Interviewer: The target is a Rhodococcus methyltransferase: MTERSHIEDVEFLLDVLDARPGTSVLAIDAGPASAVVAENVGPHGRVRVAPSVTRAHEFAQREKFDRIYALDIPDLREDTAAAAALAPLLTDDGQLWVIDGAGPGEDTGTVSMTVSTVLARAGFAIVDILERGSRVAVWAAVGQRHHG

The starting design is a 93-residue minibinder: MKDLKIKSLKVYDEDGKLVIEAKNLEVKDGKALVKVKSIDGKDDLTIELRSQRKHLIVLVKDKNGKILASNAFDLKKGLPYVNSFKKMELEVE

This is the structural model for those sequences.
Amino acid sequence: MTERSHIEDVEFLLDVLDARPGTSVLAIDAGPASAVVAENVGPHGRVRVAPSVTRAHEFAQREKFDRIYALDIPDLREDTAAAAALAPLLTDDGQLWVIDGAGPGEDTGTVSMTVSTVLARAGFAIVDILERGSRVAVWAAVGQRHHG
Amino acid sequence: MKDLKIKSLKVYDEDGKLVIEAKNLEVKDGKALVKVKSIDGKDDLTIELRSQRKHLIVLVKDKNGKILASNAFDLKKGLPYVNSFKKMELEVE
Repeated sequence: MTERSHIEDVEFLLDVLDARPGTSVLAIDAGPASAVVAENVGPHGRVRVAPSVTRAHEFAQREKFDRIYALDIPDLREDTAAAAALAPLLTDDGQLWVIDGAGPGEDTGTVSMTVSTVLARAGFAIVDILERGSRVAVWAAVGQRHHG
Repeated sequence: MKDLKIKSLKVYDEDGKLVIEAKNLEVKDGKALVKVKSIDGKDDLTIELRSQRKHLIVLVKDKNGKILASNAFDLKKGLPYVNSFKKMELEVE
């Protein structure tokens, strides 16, 4: 990964995440972007960093988050159960953002559909799909899965 | 994003019963918000449509803004993604 690619990734993440001051964020991110997110949410916000989806509950420390983002997490292209485990970590109006990218010879539409399929099978409502260059972001929310 | 005309949208519950039918919807500037009643007349609902280049996202929300159903359609391939709660059928003009 080049430094230019890192800068573009962080800019896209910040644009889609829109984490305002005071926002609580669970970052499922092995890289450095969470530090910039922490600057944006400020001292009254919160960022917890998990290195993988399977460890998200461990690093969430029994808290819920207004935003969960996952950046370049391979499990979210195929593991419905791992994705489903994220739903309890969201606040009532919380947003899940799964950010991934199309590699060489790969179509962004295919990546976004693959991620969207996993999230839908996990029980999420798909709210939006955004693309920028080779990057895709899928916004998902907990739908009303139970009748009153 | 170009305007999109939708001939019909049907939403079914888990038992296959038709619960929403909307016809002749138009998505302008990538967005549409349409208030409807459920077919049984008991619920006031909102249909939100979001058109994104190659995708159409359809959200059904209750009166409080809670998402009851969501589907993303690949407009080029015609294959929907389906939330397990409710199935949708879409006919684009």

How does it sit?

Designer: Its strands lie against the target strand running from Ala125 to Ile129. Binder Ile57 and Leu59 cover target Val127, binder Arg50 forms a salt bridge with target Asp128, and binder Ile67 pairs its backbone with target Gln144. Every structure and binding effect here is a model prediction, not an experimental finding.

Interviewer: The first round changes binder leucine 68 to isoleucine and serine 70 to asparagine. Improvement or regression?

Designer: A predicted regression. Originally, Leu68 rests on target Gln144, while Ser70 touches target Ala125 and hydrogen-bonds to the backbone of target Ile126. The variant cannot be placed reliably, and this round cannot separate the substitutions. The starting design remains the template, the best so far, on which each round builds.

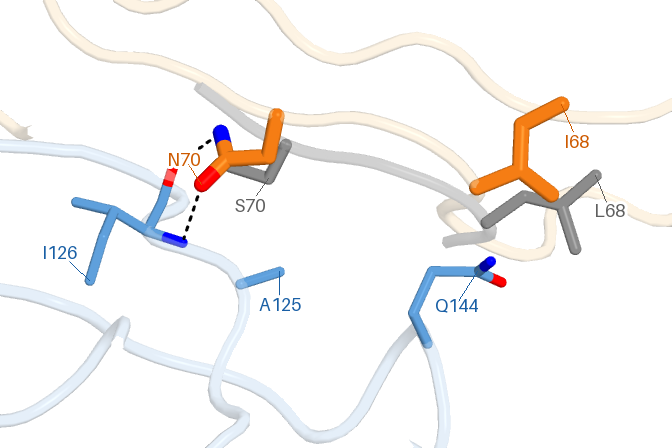
Leucine 68 to isoleucine and serine 70 to asparagine, with old side chains gray, new ones orange, and target Ala125, Ile126 and Gln144 blue. Dashes in these pictures mark polar contacts in a single prediction; the description keeps to bonds found in a majority of the models.

Interviewer: With glutamine 52 to methionine and isoleucine 57 to valine, is the binder stronger or weaker?

Designer: Neither; it is predicted to be about on par. Position 52 trades a hydrogen bond to target Asp128 for packing against target Leu130. The shorter Val57 keeps target Val127 and touches Ile126 instead of Ile129. Neither substitution is kept.

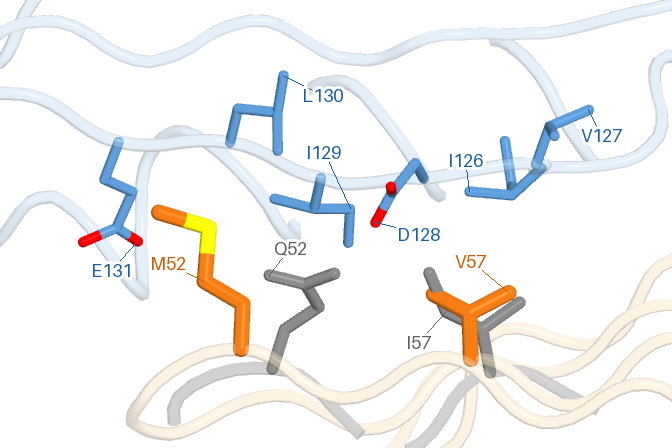
Glutamine 52 to methionine and isoleucine 57 to valine, along target Ile126 to Glu131.

Interviewer: Do leucine 68 to glutamine and tyrosine 81 to serine make it less effective?

Designer: No, about equally effective in the prediction. Gln68 still lies against target Gln144, while Ser81 gives up the tyrosine's contact with target Met113, which suggests that contact contributes little here. The template stays.

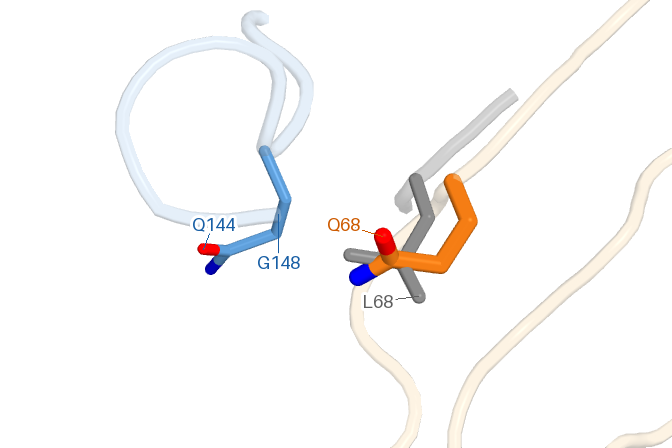
Leucine 68 to glutamine, near target Gln144 and Gly148.

Interviewer: True or false: serine 70 to asparagine alone would cost some binding.

Designer: True, and the predicted loss is large, so it is dropped. No dependable bound arrangement emerges. Serine's small hydroxyl reaches the backbone of target Ile126, and the bulkier amide probably cannot fit so close to the strand.

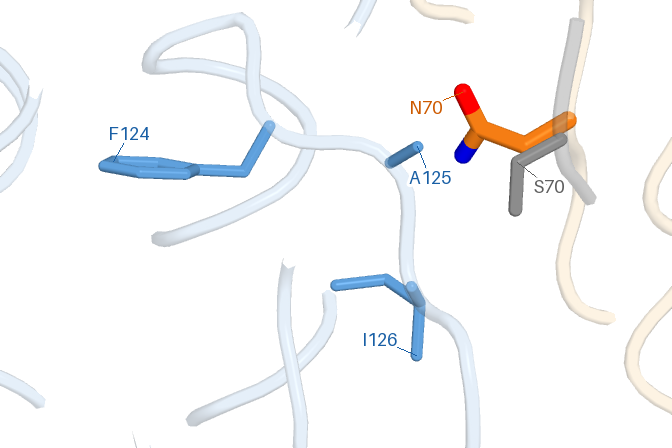
Serine 70 to asparagine, beside target Phe124, Ala125 and Ile126.

Interviewer: How does glutamine 52 to asparagine affect affinity?

Designer: Predicted affinity increases. Glutamine hydrogen-bonds to target Asp128, whereas asparagine, one carbon shorter, bonds to the backbone of target Ile129. A shorter side chain meeting a fixed partner may give up less freedom on binding. Asn52 joins the template.

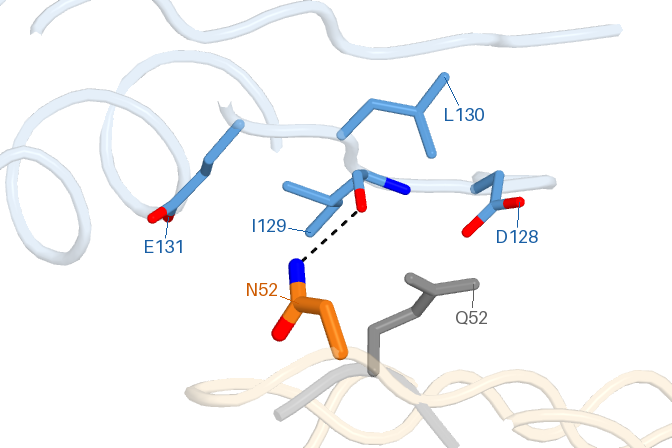
Glutamine 52 to asparagine, near target Asp128 and Ile129.

Interviewer: True or false: lysine 86 to asparagine strengthens binding.

Designer: False; computed binding is essentially unchanged. In this binder loop, either residue only grazes target His146, so the template keeps its lysine.

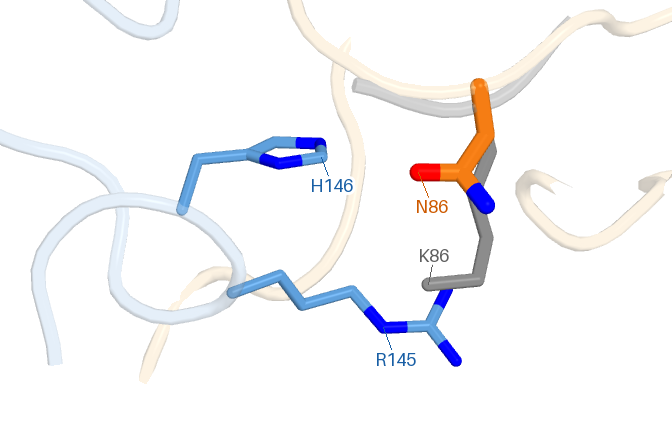
Lysine 86 to asparagine, near target Arg145 and His146.

Interviewer: Now leucine 45 to phenylalanine, lysine 54 to tyrosine, alanine 72 to leucine and lysine 86 to asparagine together. Improvement or regression?

Designer: A predicted improvement, and all four enter the template. Positions 45 and 72 previously lack steady contacts; now Phe45 meets target His146, and Leu72 reaches Met113 and Ser116 on the target helix. Loop residue 54 exchanges its links to target Thr108 and Glu131 for a hydrogen bond to Asp107 and packing that extends to Gly109 and Met113. Asn86 lies against target Arg145 and His146, bonding to the latter's backbone.

The binder also shifts. Its Arg50 gains a bond to the backbone of target Val127, and its Arg53 a salt bridge with target Asp107, while its Asn52 and Ser70 lose their bonds to the target backbone. Broader coverage may explain the gain, but no single substitution can take the credit.

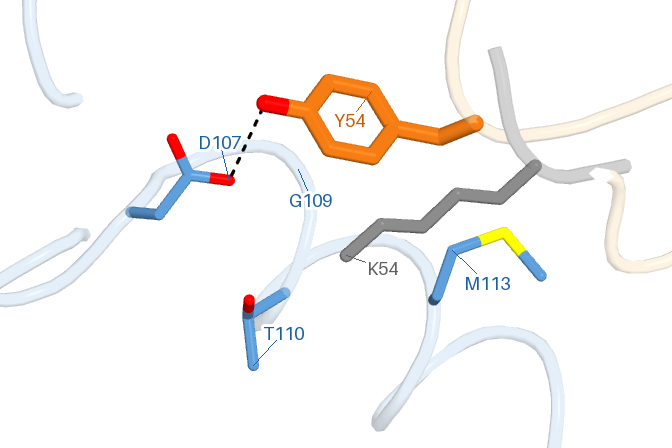
Lysine 54 to tyrosine near target Asp107, Gly109 and Met113, with the old binder laid onto the new pose.

Interviewer: Is the serine 70 to leucine variant stronger or weaker?

Designer: Far weaker by prediction, so serine stays. Ser70 still sits against target Ala125, whereas the leucine variant finds no convincing placement. Since this template already lacks the serine's hydrogen bond, crowding is the likelier cause.

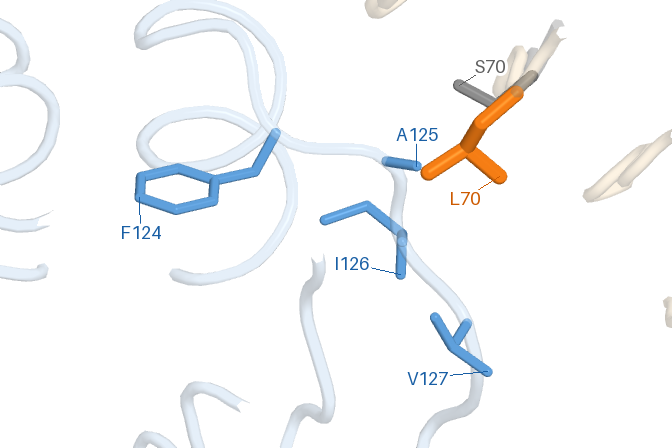
Serine 70 to leucine, laid onto the earlier pose beside target Phe124 to Val127.

Interviewer: Does leucine 72 to asparagine make the binder less effective?

Designer: Yes, it is predicted to bind less well. Asn72 hydrogen-bonds to target Ser116 but gives up leucine's packing against target Met113. New contacts elsewhere, including binder His55 with target Ser112, come with loss of the binder's Arg53 salt bridge. This helix patch seems to prefer a nonpolar partner, and Leu72 stays.

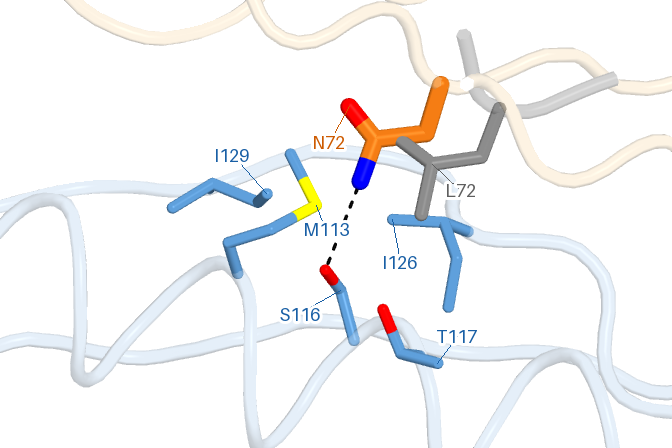
Leucine 72 to asparagine, facing target Met113, Ser116 and Thr117.

Interviewer: True or false: isoleucine 57 to tryptophan would cost some binding.

Designer: True, modelled binding falls. Isoleucine covers target Ile126, Asp128 and Ile129. Tryptophan keeps the latter two and bonds to the backbone of target Val127, but binder Arg50 loses its own bond there, and binder Arg53 its salt bridge. The large ring may disturb its neighbours. The template holds.

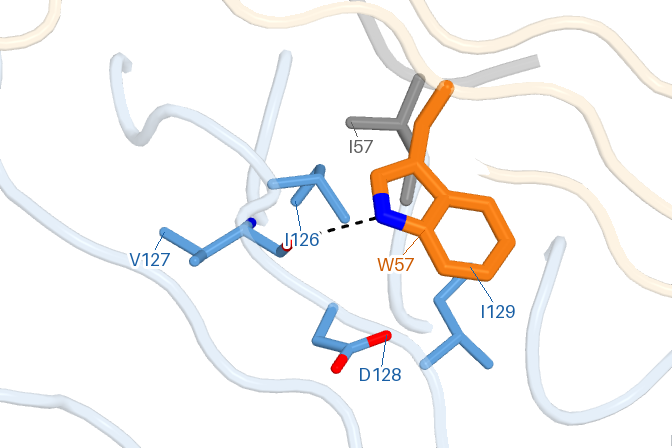
Isoleucine 57 to tryptophan, against target Ile126 to Ile129.

Interviewer: What does serine 70 to isoleucine do to affinity?

Designer: Predicted affinity drops sharply, and the substitution is discarded. Serine fits against target Ala125, but this variant has no reliable docking. Asparagine, leucine and isoleucine differ in polarity and shape yet are all larger than serine, which points to a size limit.

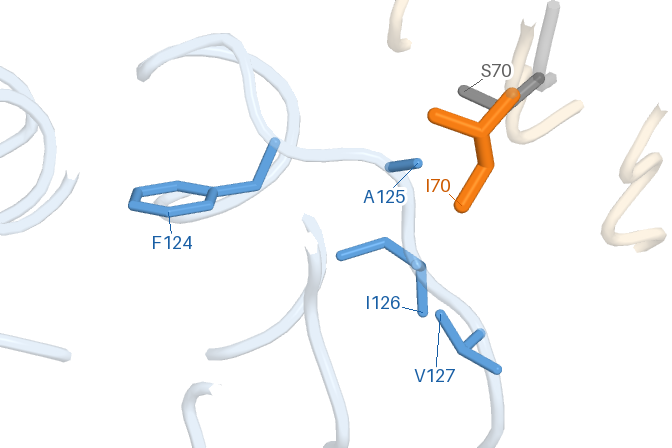
Serine 70 to isoleucine, laid onto the earlier pose beside target Phe124 to Val127.

Interviewer: True or false: arginine 50 to proline, isoleucine 57 to leucine, lysine 66 to arginine and phenylalanine 85 to tyrosine together strengthen binding.

Designer: False; predicted binding gets much weaker. Pro50 loses the salt bridge to target Asp128 and the bond to target Val127, and proline generally suits strands poorly. Leu57 retains only target Ile126, and Arg66 lacks lysine's salt bridge to target Asp93. Tyr85 loses some packing but bonds to the backbones of target Gly123 and Gly143. The blame cannot be apportioned, and none is kept.

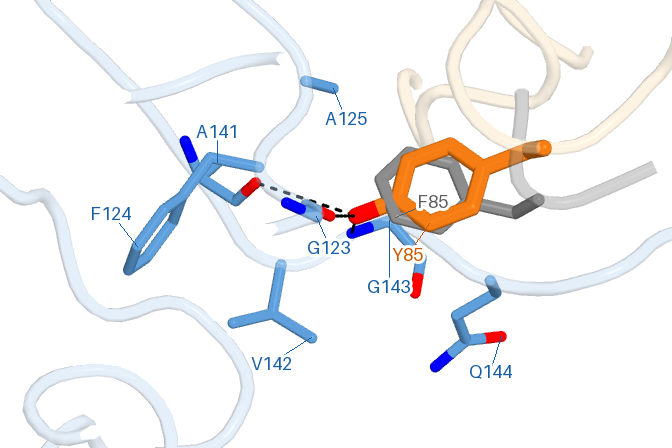
Phenylalanine 85 to tyrosine, near target Gly123, Ala125 and Gly143.

Interviewer: Take phenylalanine 45 to tryptophan, tyrosine 54 to alanine, isoleucine 57 to methionine and isoleucine 67 to valine. Improvement or regression?

Designer: A large predicted regression, so the template stands. The original residues touch, respectively, target His146, the region around Asp107, the strand around Ile126, and Ala125 with Gln144. Without a trustworthy structure for the variant, contacts cannot show which change matters.

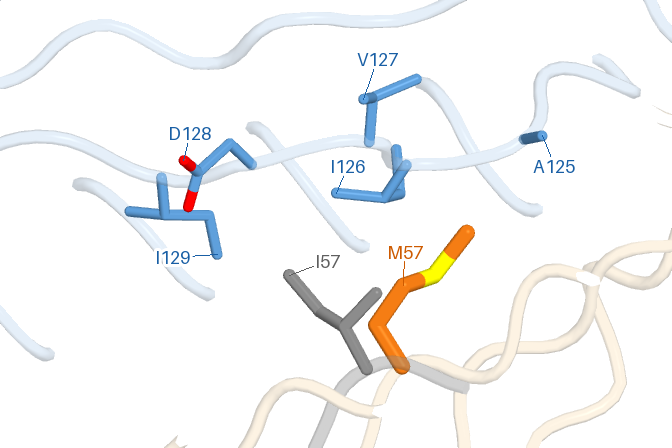
Isoleucine 57 to methionine, laid onto the earlier pose along target Ala125 to Ile129.

Interviewer: And histidine 55 to valine, isoleucine 57 to tryptophan, lysine 66 to methionine and tyrosine 81 to glutamate: stronger or weaker?

Designer: Much weaker, as modelled, and the binder sits differently. Val55 only brushes the target helix, where histidine packs between target Met113 and Ile129. Met66 loses the salt bridge to target Asp93, and Glu81 abandons target Thr117, Ala120 and Arg121. Trp57 still contacts the target strand, though it is unfavourable alone. The losses may add up, and nothing carries forward.

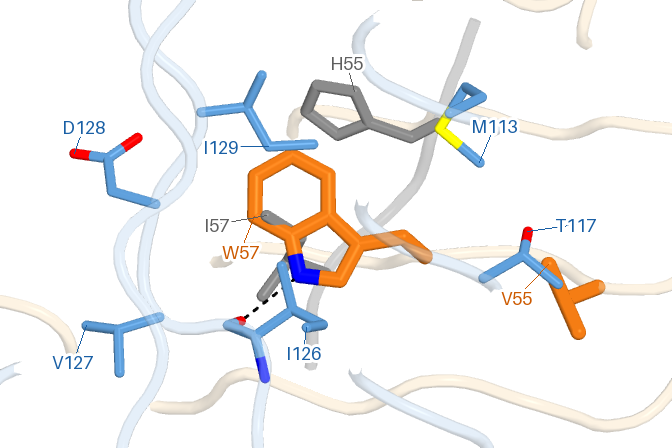
Histidine 55 to valine and isoleucine 57 to tryptophan, near target Met113, Thr117 and Ile126 to Ile129.

Interviewer: Does aspartate 13 to glutamate make the binder less effective?

Designer: No, it is expected to bind about equally well. Either acid merely skims the target's tail around His146. Binder Phe85 and Asn86 lose some packing at no evident cost. Asp13 stays.

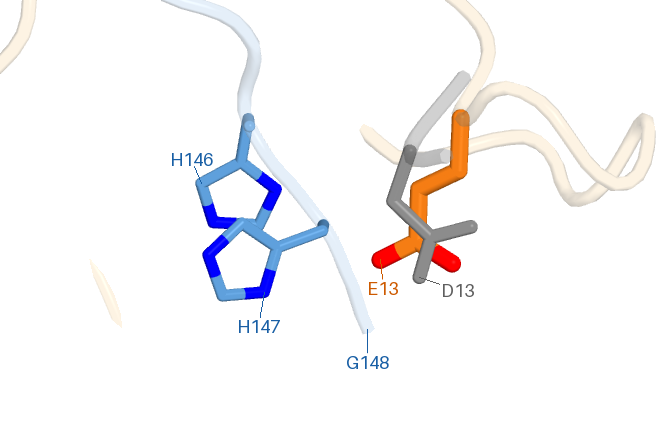
Aspartate 13 to glutamate, near target His146, His147 and Gly148.

Interviewer: True or false: tyrosine 81 to phenylalanine would cost some binding.

Designer: False; predicted binding is retained. The hydrogen bond to target Arg121 disappears, while the ring keeps target Thr117 and meets Met113. Binder Glu14 gains a salt bridge with target Arg145 as binder Arg53 loses its own. The hydroxyl seems dispensable, but the template is unchanged.

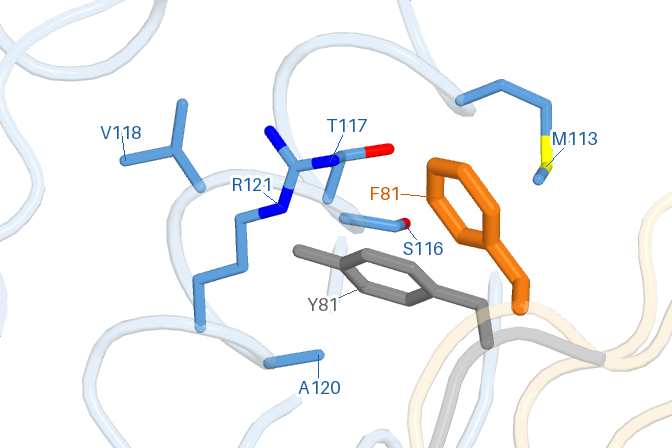
Tyrosine 81 to phenylalanine, facing target Met113, Thr117 and Arg121.

Interviewer: How does leucine 68 to isoleucine alone affect affinity?

Designer: Computed affinity increases, and Ile68 joins the template. Both residues lie against target His146, and the binder's Arg53 salt bridge is lost, so contacts do not explain the gain. Isoleucine's general preference for strands might help.

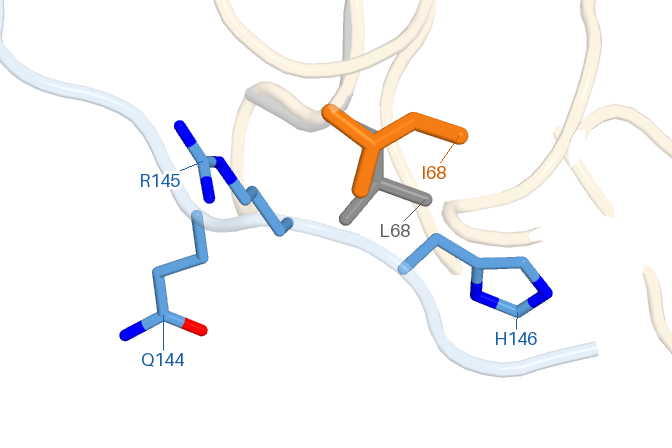
Leucine 68 to isoleucine, beside target Gln144, Arg145 and His146.

Interviewer: True or false: proline 80 to glutamine with phenylalanine 85 to tyrosine strengthens binding.

Designer: True, predicted binding improves, and both are kept. Phe85 packs against target Ala125, Val142 and Gly143. Tyr85 hydrogen-bonds to the backbones of target Gly123, Ala125 and Gly143, and lies along Gly143 to Arg145. Binder Asn83 also gains a bond to the backbone of target Phe124, while binder Val82 loses helix contacts. Neither residue at position 80 steadily touches the target, but removing proline could regularize that strand, so the credit remains undivided.

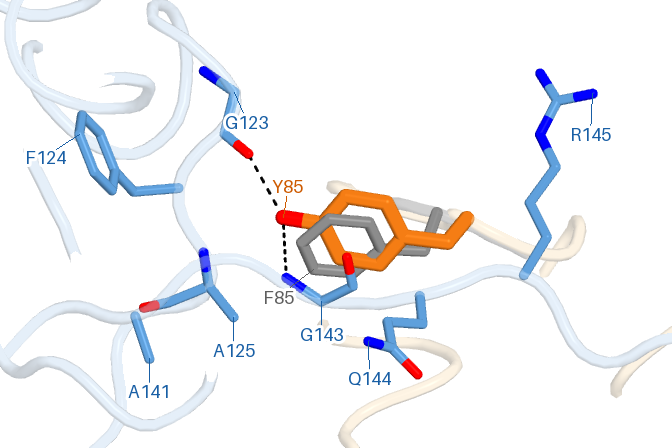
Phenylalanine 85 to tyrosine, among target Gly123, Ala125, Gly143 and Arg145.

Interviewer: Which design is best overall?

Designer: This latest template, predicted to bind far better than the start: MKDLKIKSLKVYDEDGKLVIEAKNLEVKDGKALVKVKSIDGKDDFTIELRSNRYHLIVLVKDKNGKIIASNLFDLKKGLQYVNSYNKMELEVE

It carries Phe45, Asn52, Tyr54, Ile68, Leu72, Gln80, Tyr85 and Asn86.

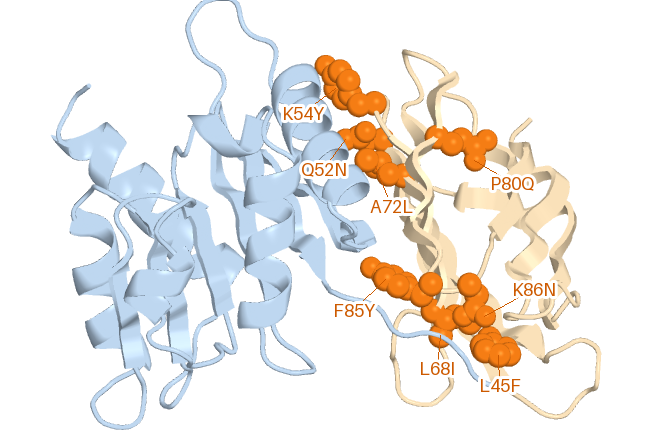
The final complex, with the target pale blue, the binder pale orange and side chains that differ from the start as orange spheres.

Interviewer: What does this target want from a binder?

Designer: The predictions favor a close fit along target Ala125 to Ile129: a small serine at binder position 70, medium aliphatic residues at 57 and 59, and Arg50 opposite target Asp128. They favor nonpolar Leu72 against the target helix, alongside binder His55, plus asparagine at 52 and isoleucine at 68.

Around that centre, the favored binder places Tyr54 at target Asp107, Lys66 at target Asp93, Phe45 and Asn86 at target His146, and Tyr85 within reach of the target backbone, though the support for these comes from combined substitutions. Binder positions 13 and 81 tolerate conservative changes. The predictions argue against larger residues at 70, tryptophan at 57 and asparagine at 72, and, less certainly, against proline in the binder's strands or stripping several established contacts at once.